User: The target is a bacterial cation transporter, possibly just one domain of it.

Target sequence: MNTATFKVEGMHCNGCAQIVRSLLEKKTGVRAAHVSFTDGATRILHDPESITEDQLAEAIEKAGYHVVEKA

Starting antibody Fv, with heavy (HC) and light (LC) chains each numbered sequentially: VH: EVQLEESGPELVKPGASVKISCKASGYTSPGDIYNWLRQKPGQGLEWIGWVFDELSNYNEKFKDKATLTADTSSSIVYMHLSSLTSDDNAVYFCTRSDKKSALKYWGEGTLLTVSS VL: DILMTQTPLSLPVSLGDQASISCRSSQSLVISSGDNILEWYLQKPGQSPTLLIYKGSNRASGVPDRFSGSGSGTDFTLKISRVEAEDLGVYYCFQSFSEPYTFGAGTKLEVK

This is the structural model for those sequences.
């Protein structure tokens, strides 16, 4: 299990953070996600053999949000 | 461009329930959120809640009045209003977000009239 | 709850005038990116509201450049440089920074 850290932008409402968390936690290989609305800090506990950091970032972008940087 | 089609006007008796639908057509994003709002005659706008798949959150004021659900495969969301009284007379709007804004797309509104 | 206070509530104008509408929030609406989670809407008589401004200052697609949004934190302003007949209606500010999401009471822009 690894922790992926992203900064996510494009959240236009408080509920967006809960949506991003839900979309990430539905992915196979994701154990848990924490998403901050106010600063975009996103931490994902994942199995890198099941889902890579690049695939996690792609999932966020496909949902309409923007990954600014990866840790 | 997204278009939202709400179900038509409702005339109901006190104590009844109603289920209002909102169907989206056009390009959509998987992260877009639906909101429901109320506007009483001659008054301003009130937020009822949002829905996204199985998730929803509500304005406390409407928590015992409204239930929001989604059929994501059909691009339809629903609002169920219960125990109707004349205080519920209003136009009810559905909205859908886009990437930048919370209430980008608006339905035409559903007029609800609760007869006394 | 975040209280959104609009002033004035009624704004009579002559066509061609500049109009200015204020919205003040009871709490800051800025997030760490610097974005203000504040939107402006116009509701023309008998119609659904339409988005004018998102994130405090960005015009939505198709909105004429005579509309401008400014301000940050708790104090926001919508300006219309030259009012046209199609601009008449009720203007609302809206915050989705914190639940419950709230609107201002509205400002009715009407001809003198």
């Amino acid at each position: 299990m690894n922790t992926a850290t992203f900064k996510v932008e494009g959240m236009h409402c408080n509920g967006c953070a809960q949506i991003v968390r839900s979309l990430l936690e539905k992915k196979t290989g994701v154990r848990a996600a924490h998403v901050s609305f106010t600063d975009g800090a996103t931490r994902i506990l994942h199995d890198p053999e099941s889902i890579t950091e690049d695939q996690l970032a792609e999932a966020i972008e496909k949902a309409g949000y923007h990954v600014v940087e990866k840790a | 461009e997204v278009q939202l089609e709400e179900s038509g006007p409702e005339l109901v008796k006190p104590g009844a329930s109603v289920k209002i639908s909102c169907k989206a057509s056009g390009y959509t994003s998987p992260g877009d959120i639906y909101n429901w709002l109320r506007q009483k005659p001659g008054q301003g706008l009130e937020w009822i809640g949002w829905v996204f798949d199985e998730l929803s959150n509500y304005n406390e004021k409407f928590k015992d009045k409204a239930t929001l659900t989604a059929d994501t495969s059909s691009s339809i969301v629903y609002m169920h209003l219960s125990s109707l009284t004349s205080d519920d007379n209003a136009v009810y709007f559905c909205t859908r977000s886009d990437k930048k804004s919370a209430l980008k797309y608006w339905g035409e509104g559903t007029l609800l009239t609760v007869s006394s | 709850d975040i209280l959104m206070t609009q002033t004035p509530l009624s704004l009579p104008v002559s066509l061609g005038d500049q109009a200015s509408i204020s919205c003040r929030s009871s709490q800051s609406l800025v997030i760490s990116s610097g974005d203000n989670i504040l939107e402006w809407y116009l509701q023309k008589p008998g119609q659904s509201p339409t988005l004018l401004i998102y994130k405090g200052s960005n015009r939505a697609s198709g909105v004429p450049d005579r509309f401008s949004g400014s301000g940050s934190g708790t104090d926001f302003t919508l300006k219309i440089s030259r009012v046209e007949a199609e601009d008449l209606g009720v203007y609302y500010c809206f915050q989705s920074f914190s639940e419950p999401y709230t609107f201002g009471a509205g400002t009715k822009l009407e001809v003198k």

Every structure and binding effect discussed here is computed, not measured.

What does HC W50H/F52T do?

Reply: The predicted effect is negative. In CDR-H2, HC W50 lies against target G15, Q18 and I19, and HC F52 against target I19 and L23. Histidine only grazes G15 and Q18, threonine has no stable contact, and the salt bridge from HC D53 to target K26 disappears. Smaller, more polar side chains probably cover this helical surface poorly. The starting design remains the template.

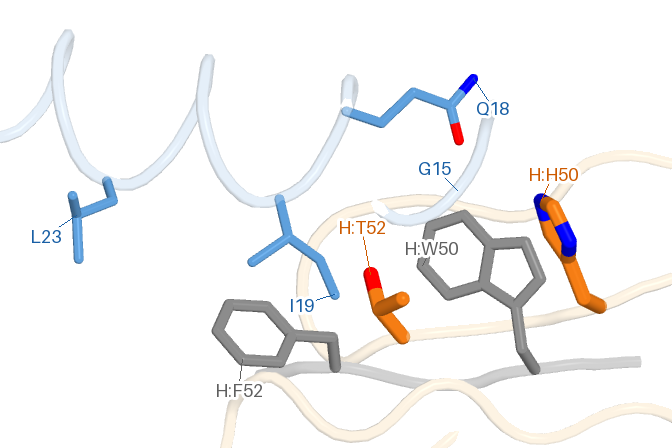
HC W50H/F52T beside target G15, Q18, I19 and L23, with old side chains gray, new ones orange and target residues blue. Dashes in these pictures mark polar contacts in a single prediction; the text goes by what most predictions agree on, which may be fewer bonds.

User: What about HC F52L with LC F97W?

Reply: This mutant is predicted to bind more weakly, so it is set aside. HC L52 keeps target I19 but misses L23. In CDR-L3, LC W97 retains the backbone hydrogen bond to target N14 and the contact with T38, but leaves F37. The HC D53 salt bridge is lost again. Either mutation could be responsible.

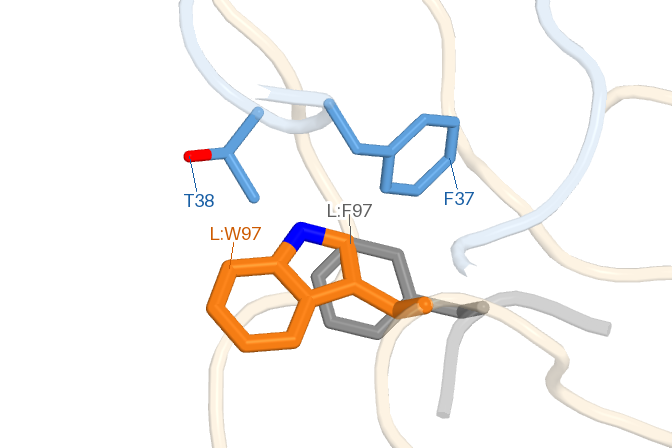
LC F97W with target F37 and T38.

User: And HC L55I with LC S98Y?

Reply: Predicted binding is essentially unchanged, and the template stays. HC L55 only brushes target Q18, I19 and S22, whereas isoleucine settles against I19. LC 98 skims target N14 as either serine or tyrosine, so the added ring seems to find little use.

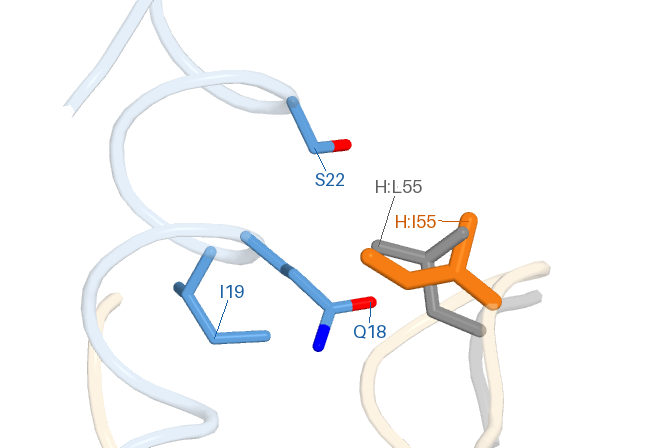
HC L55I near target Q18, I19 and S22.

User: How does HC D53L/N57Y fare?

Reply: It gives a predicted loss and is dropped. HC Y57 rests against target Q18, which asparagine hardly reached, but leucine at HC 53 cannot form the salt bridge to target K26. LC F97 also loses its hold on target N14 and F37. The new packing apparently does not repay these losses.

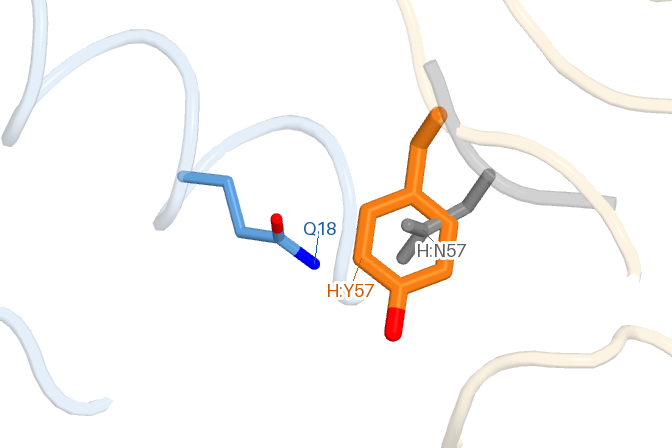
HC N57Y beside target Q18.

User: What happens with HC F52Y/K99G?

Reply: The mutant is predicted to bind more tightly and becomes the template. HC Y52 keeps an aromatic ring on target I19, though it gives up L23. In CDR-H3, HC K99 lay against target G64; glycine instead makes a backbone hydrogen bond to target H12, replacing the one from HC D98. HC L55 now meets target I19 and S22, and LC E99 bonds to target Q18. Glycine's flexibility may help the loop settle, but neither mutation can be credited alone.

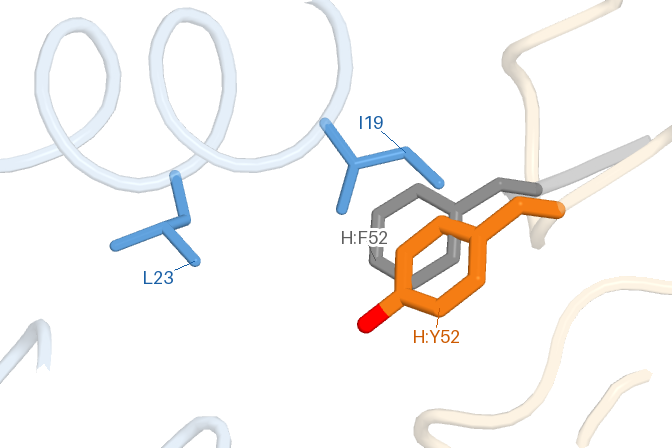
HC F52Y with target I19 and L23.

User: What is the effect of LC S96G/Y101K?

Reply: A large predicted loss, so neither is kept. LC G96 preserves the backbone pairing with target N14, but lacks serine's hydrogen bond to the H12 backbone and its contact with C13. LC K101 reaches target C13, yet loses tyrosine's packing against N14 and its hydrogen bond to the G15 backbone. Together, the mutations probably loosen CDR-L3's grip where the target's loop enters the helix.

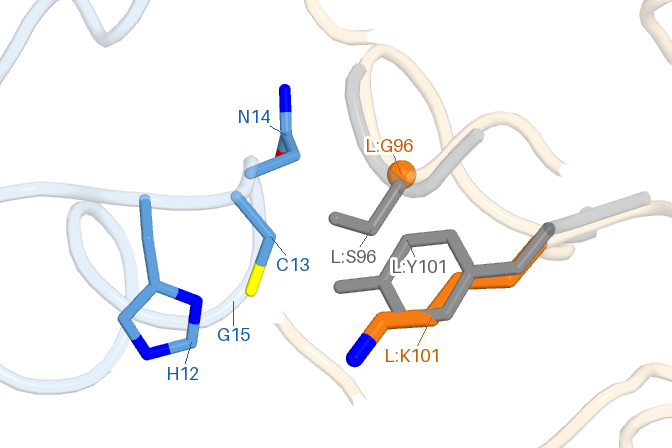
LC S96G/Y101K against target H12, C13, N14 and G15.

User: What comes of HC W50I with LC I37M?

Reply: The predicted effect is strongly negative, and the template stands. HC W50 spanned target G15, Q18 and I19, while LC I37 in CDR-L1 touched target F37. The mutant cannot be placed reliably on the target, so its contacts are unknown. Losing tryptophan's broad ring is a plausible cause, consistent with the mutant carrying HC W50H, but methionine may contribute.

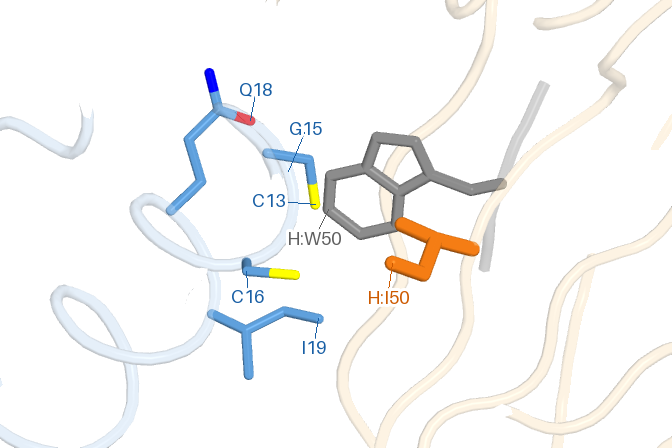
HC W50I with target C13, G15, C16, Q18 and I19.

User: How about HC L55V/S101V?

Reply: There is no appreciable predicted change, and the mutant is not adopted. The shorter HC V55 keeps target S22 but lets go of I19. HC 101 remains at the fringe of target H12. Hydrogen bonds form from HC N57 to target Q18 and from HC S97 to H12, perhaps offsetting the one lost between LC S96 and H12.

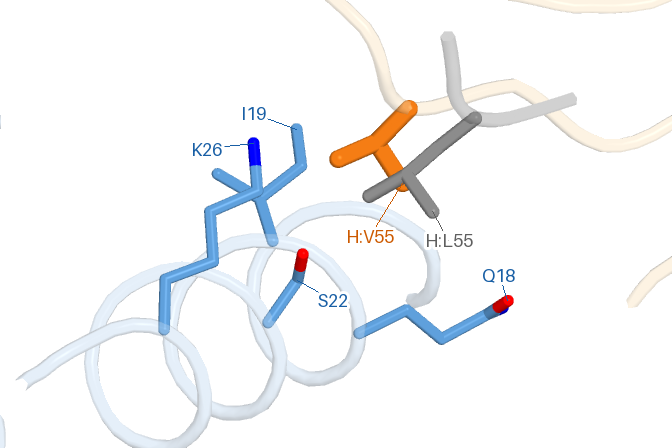
HC L55V near target Q18, I19, S22 and K26.

User: And HC I33Y with LC Y101Q?

Reply: Weaker binding is predicted, leaving the template as it is. In CDR-H1, HC I33 touches target I19; tyrosine also reaches C13 and H12, forming a hydrogen bond with the latter. However, LC Q101 merely grazes target C13, without tyrosine's N14 contact or its bond to the G15 backbone. Both mutants that replace LC Y101 fare worse, suggesting that it matters, though neither isolates it.

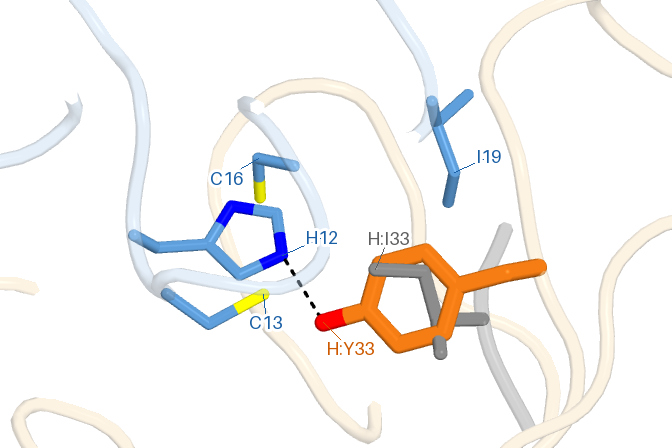
HC I33Y among target H12, C13, C16 and I19.

User: What does HC L55G/G99A do?

Reply: It is predicted to bind much more weakly and is discarded. No trustworthy bound arrangement emerges, so there are no new contacts to compare. Glycine removes the HC 55 side chain that met target I19 and S22, and alanine might hinder the backbone shape that lets HC G99 bond to target H12. Both explanations are tentative.

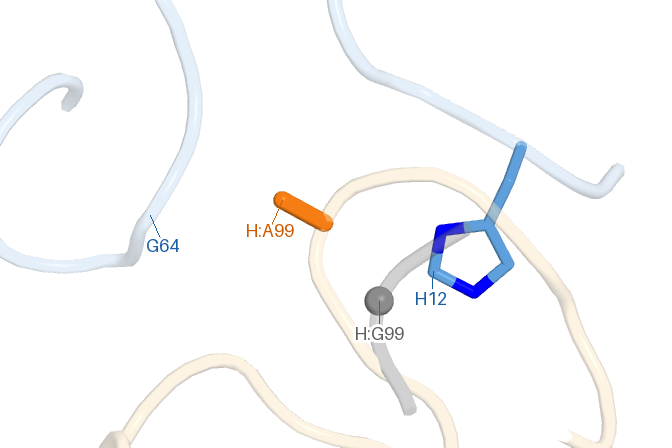
HC G99A near target H12 and G64.

User: What about HC E54D/L55V?

Reply: This pair brings a predicted gain and is carried forward. HC D54 keeps glutamate's salt bridge to target K26, while HC V55 withdraws from target I19 and only skirts S22 and K26. Since HC L55V was neutral alongside HC S101V, the shorter, less flexible acid may be what helps. The contacts themselves do not explain the gain.

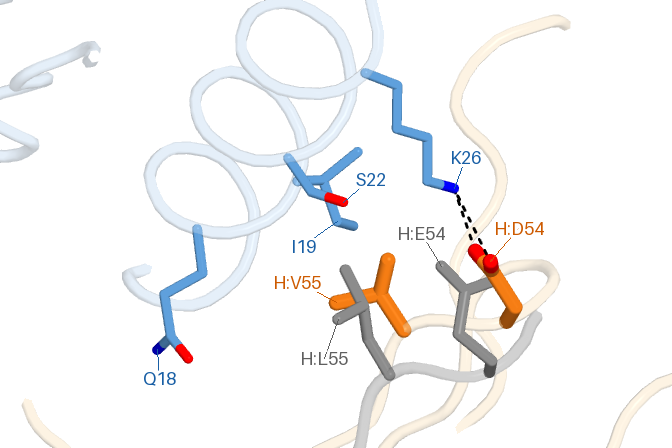
HC E54D/L55V with target Q18, I19, S22 and K26.

User: How does HC G31T with LC P100T turn out?

Reply: The predicted effect is positive, making this the new template. HC G31 had a backbone hydrogen bond with target A63; threonine trades it for packing against the loop residues G64 and Y65. LC 100 makes no lasting contact before or after, though its neighbor LC Y101 regains target C13. HC S97 bonds to target H12, while the bonds from HC G99 and LC E99 disappear. The added packing may help, but so might removing proline's constraint on CDR-L3.

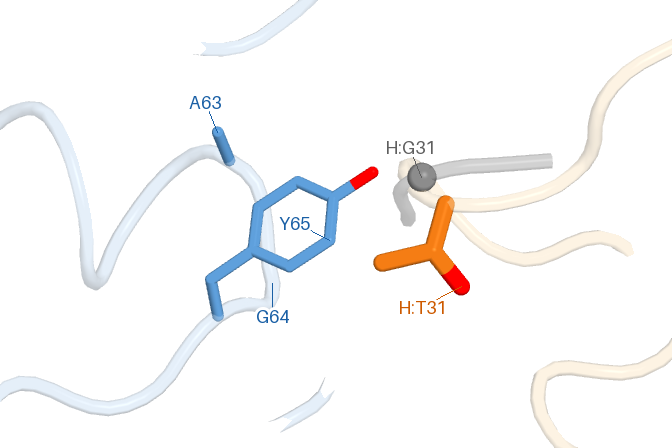
HC G31T beside target A63, G64 and Y65.

User: What happens with HC D54P/S101G?

Reply: The result is a predicted loss, and the template is retained. HC P54 still touches target K26 but has no charge to pair with it. HC G101 stays peripheral, near target H12 and C13, while HC S97 loses H12 and HC I33 loses target C16. The missing salt bridge is a likely cause, although both mutations could also alter loop shape.

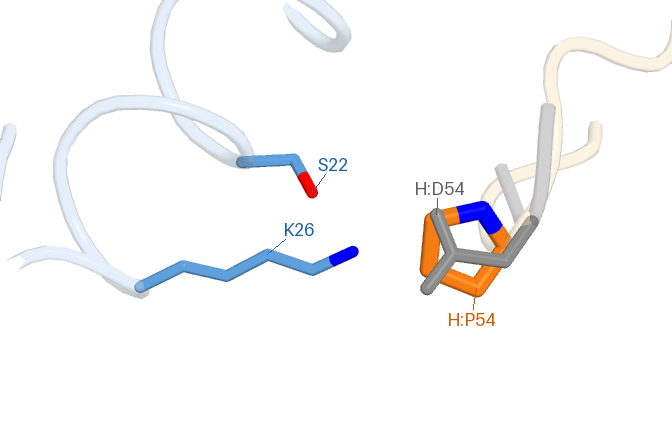
HC D54P near target S22 and K26.

User: And LC S32D/I37L?

Reply: This mutant is predicted to bind more weakly and is not kept. LC D32 maintains the backbone pairing with target T38, but loses serine's side-chain hydrogen bond to that backbone and puts a negative charge beside target D39. LC L37 keeps target F37 and adds H12 and C13. Charge repulsion plausibly outweighs the extra packing.

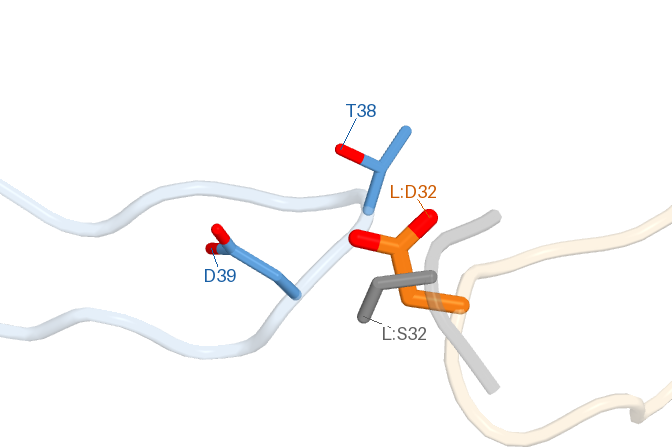
LC S32D with target T38 and D39.

User: What does HC K100E with LC F97V do?

Reply: The predicted effect is neutral, so the template carries on. HC 100 hardly reaches target H12 with either charge. LC V97 loses phenylalanine's contact with target T38 but keeps the backbone hydrogen bond to N14, suggesting that the ring is dispensable here.

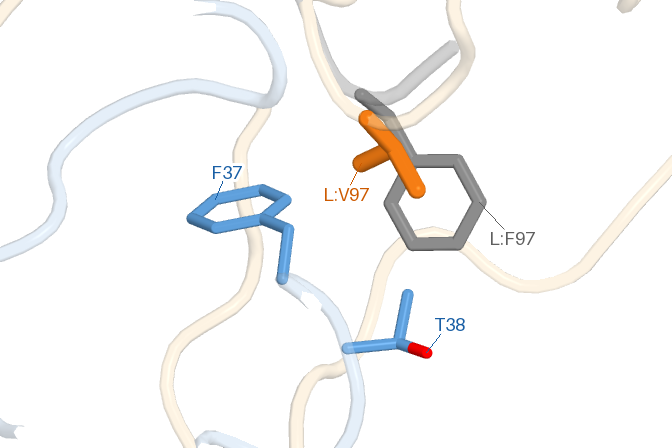
LC F97V near target F37 and T38.

User: Which design is best overall, and what does this target want from a binder?

Reply: The best carries HC G31T/F52Y/E54D/L55V/K99G and LC P100T. It is predicted to bind much more tightly than the starting design, with a confidently modelled interface.

Its sequence is: VH: EVQLEESGPELVKPGASVKISCKASGYTSPTDIYNWLRQKPGQGLEWIGWVYDDVSNYNEKFKDKATLTADTSSSIVYMHLSSLTSDDNAVYFCTRSDGKSALKYWGEGTLLTVSS VL: DILMTQTPLSLPVSLGDQASISCRSSQSLVISSGDNILEWYLQKPGQSPTLLIYKGSNRASGVPDRFSGSGSGTDFTLKISRVEAEDLGVYYCFQSFSETYTFGAGTKLEVK

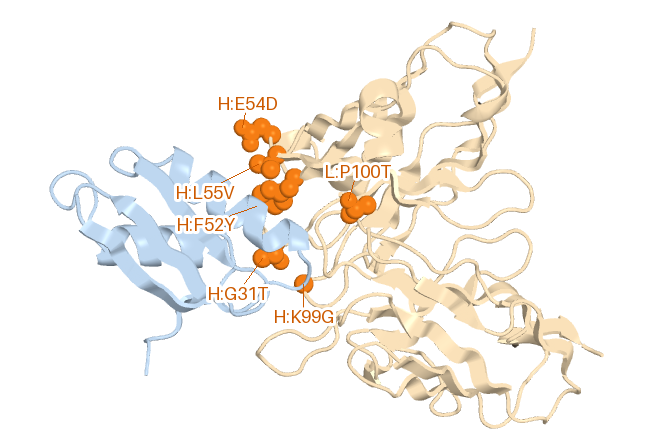
The final complex, with the target pale blue, the binder pale orange and side chains that differ from the start as orange spheres.

The predictions favor aromatic cover for the target helix around G15, Q18 and I19, from tryptophan at HC 50 and tyrosine at HC 52, with HC I33 alongside at target C16 and I19. They favor an acid at HC 54 facing target K26, aspartate in the best design, and a branched aliphatic residue at HC 55. That design also has glycine at HC 99 and threonine at HC 31, the latter against target G64 and Y65.

Around target H12 to G15, the favored arrangement combines hydrogen bonds from HC S97, the backbones of LC 96 and 97, and the side chain of LC Y101. Hydrophobic LC I31 and I37 cover target F37, and a small, neutral hydroxyl at LC 32 suits target T38 and D39. LC 98 and HC 100 appear tolerant.

Because the mutations come in pairs, individual roles remain inferences. With that caveat, the predictions argue against shrinking HC W50, replacing LC Y101, stripping the side chain from HC 55, removing the acids near target K26, or placing a negative charge beside target D39.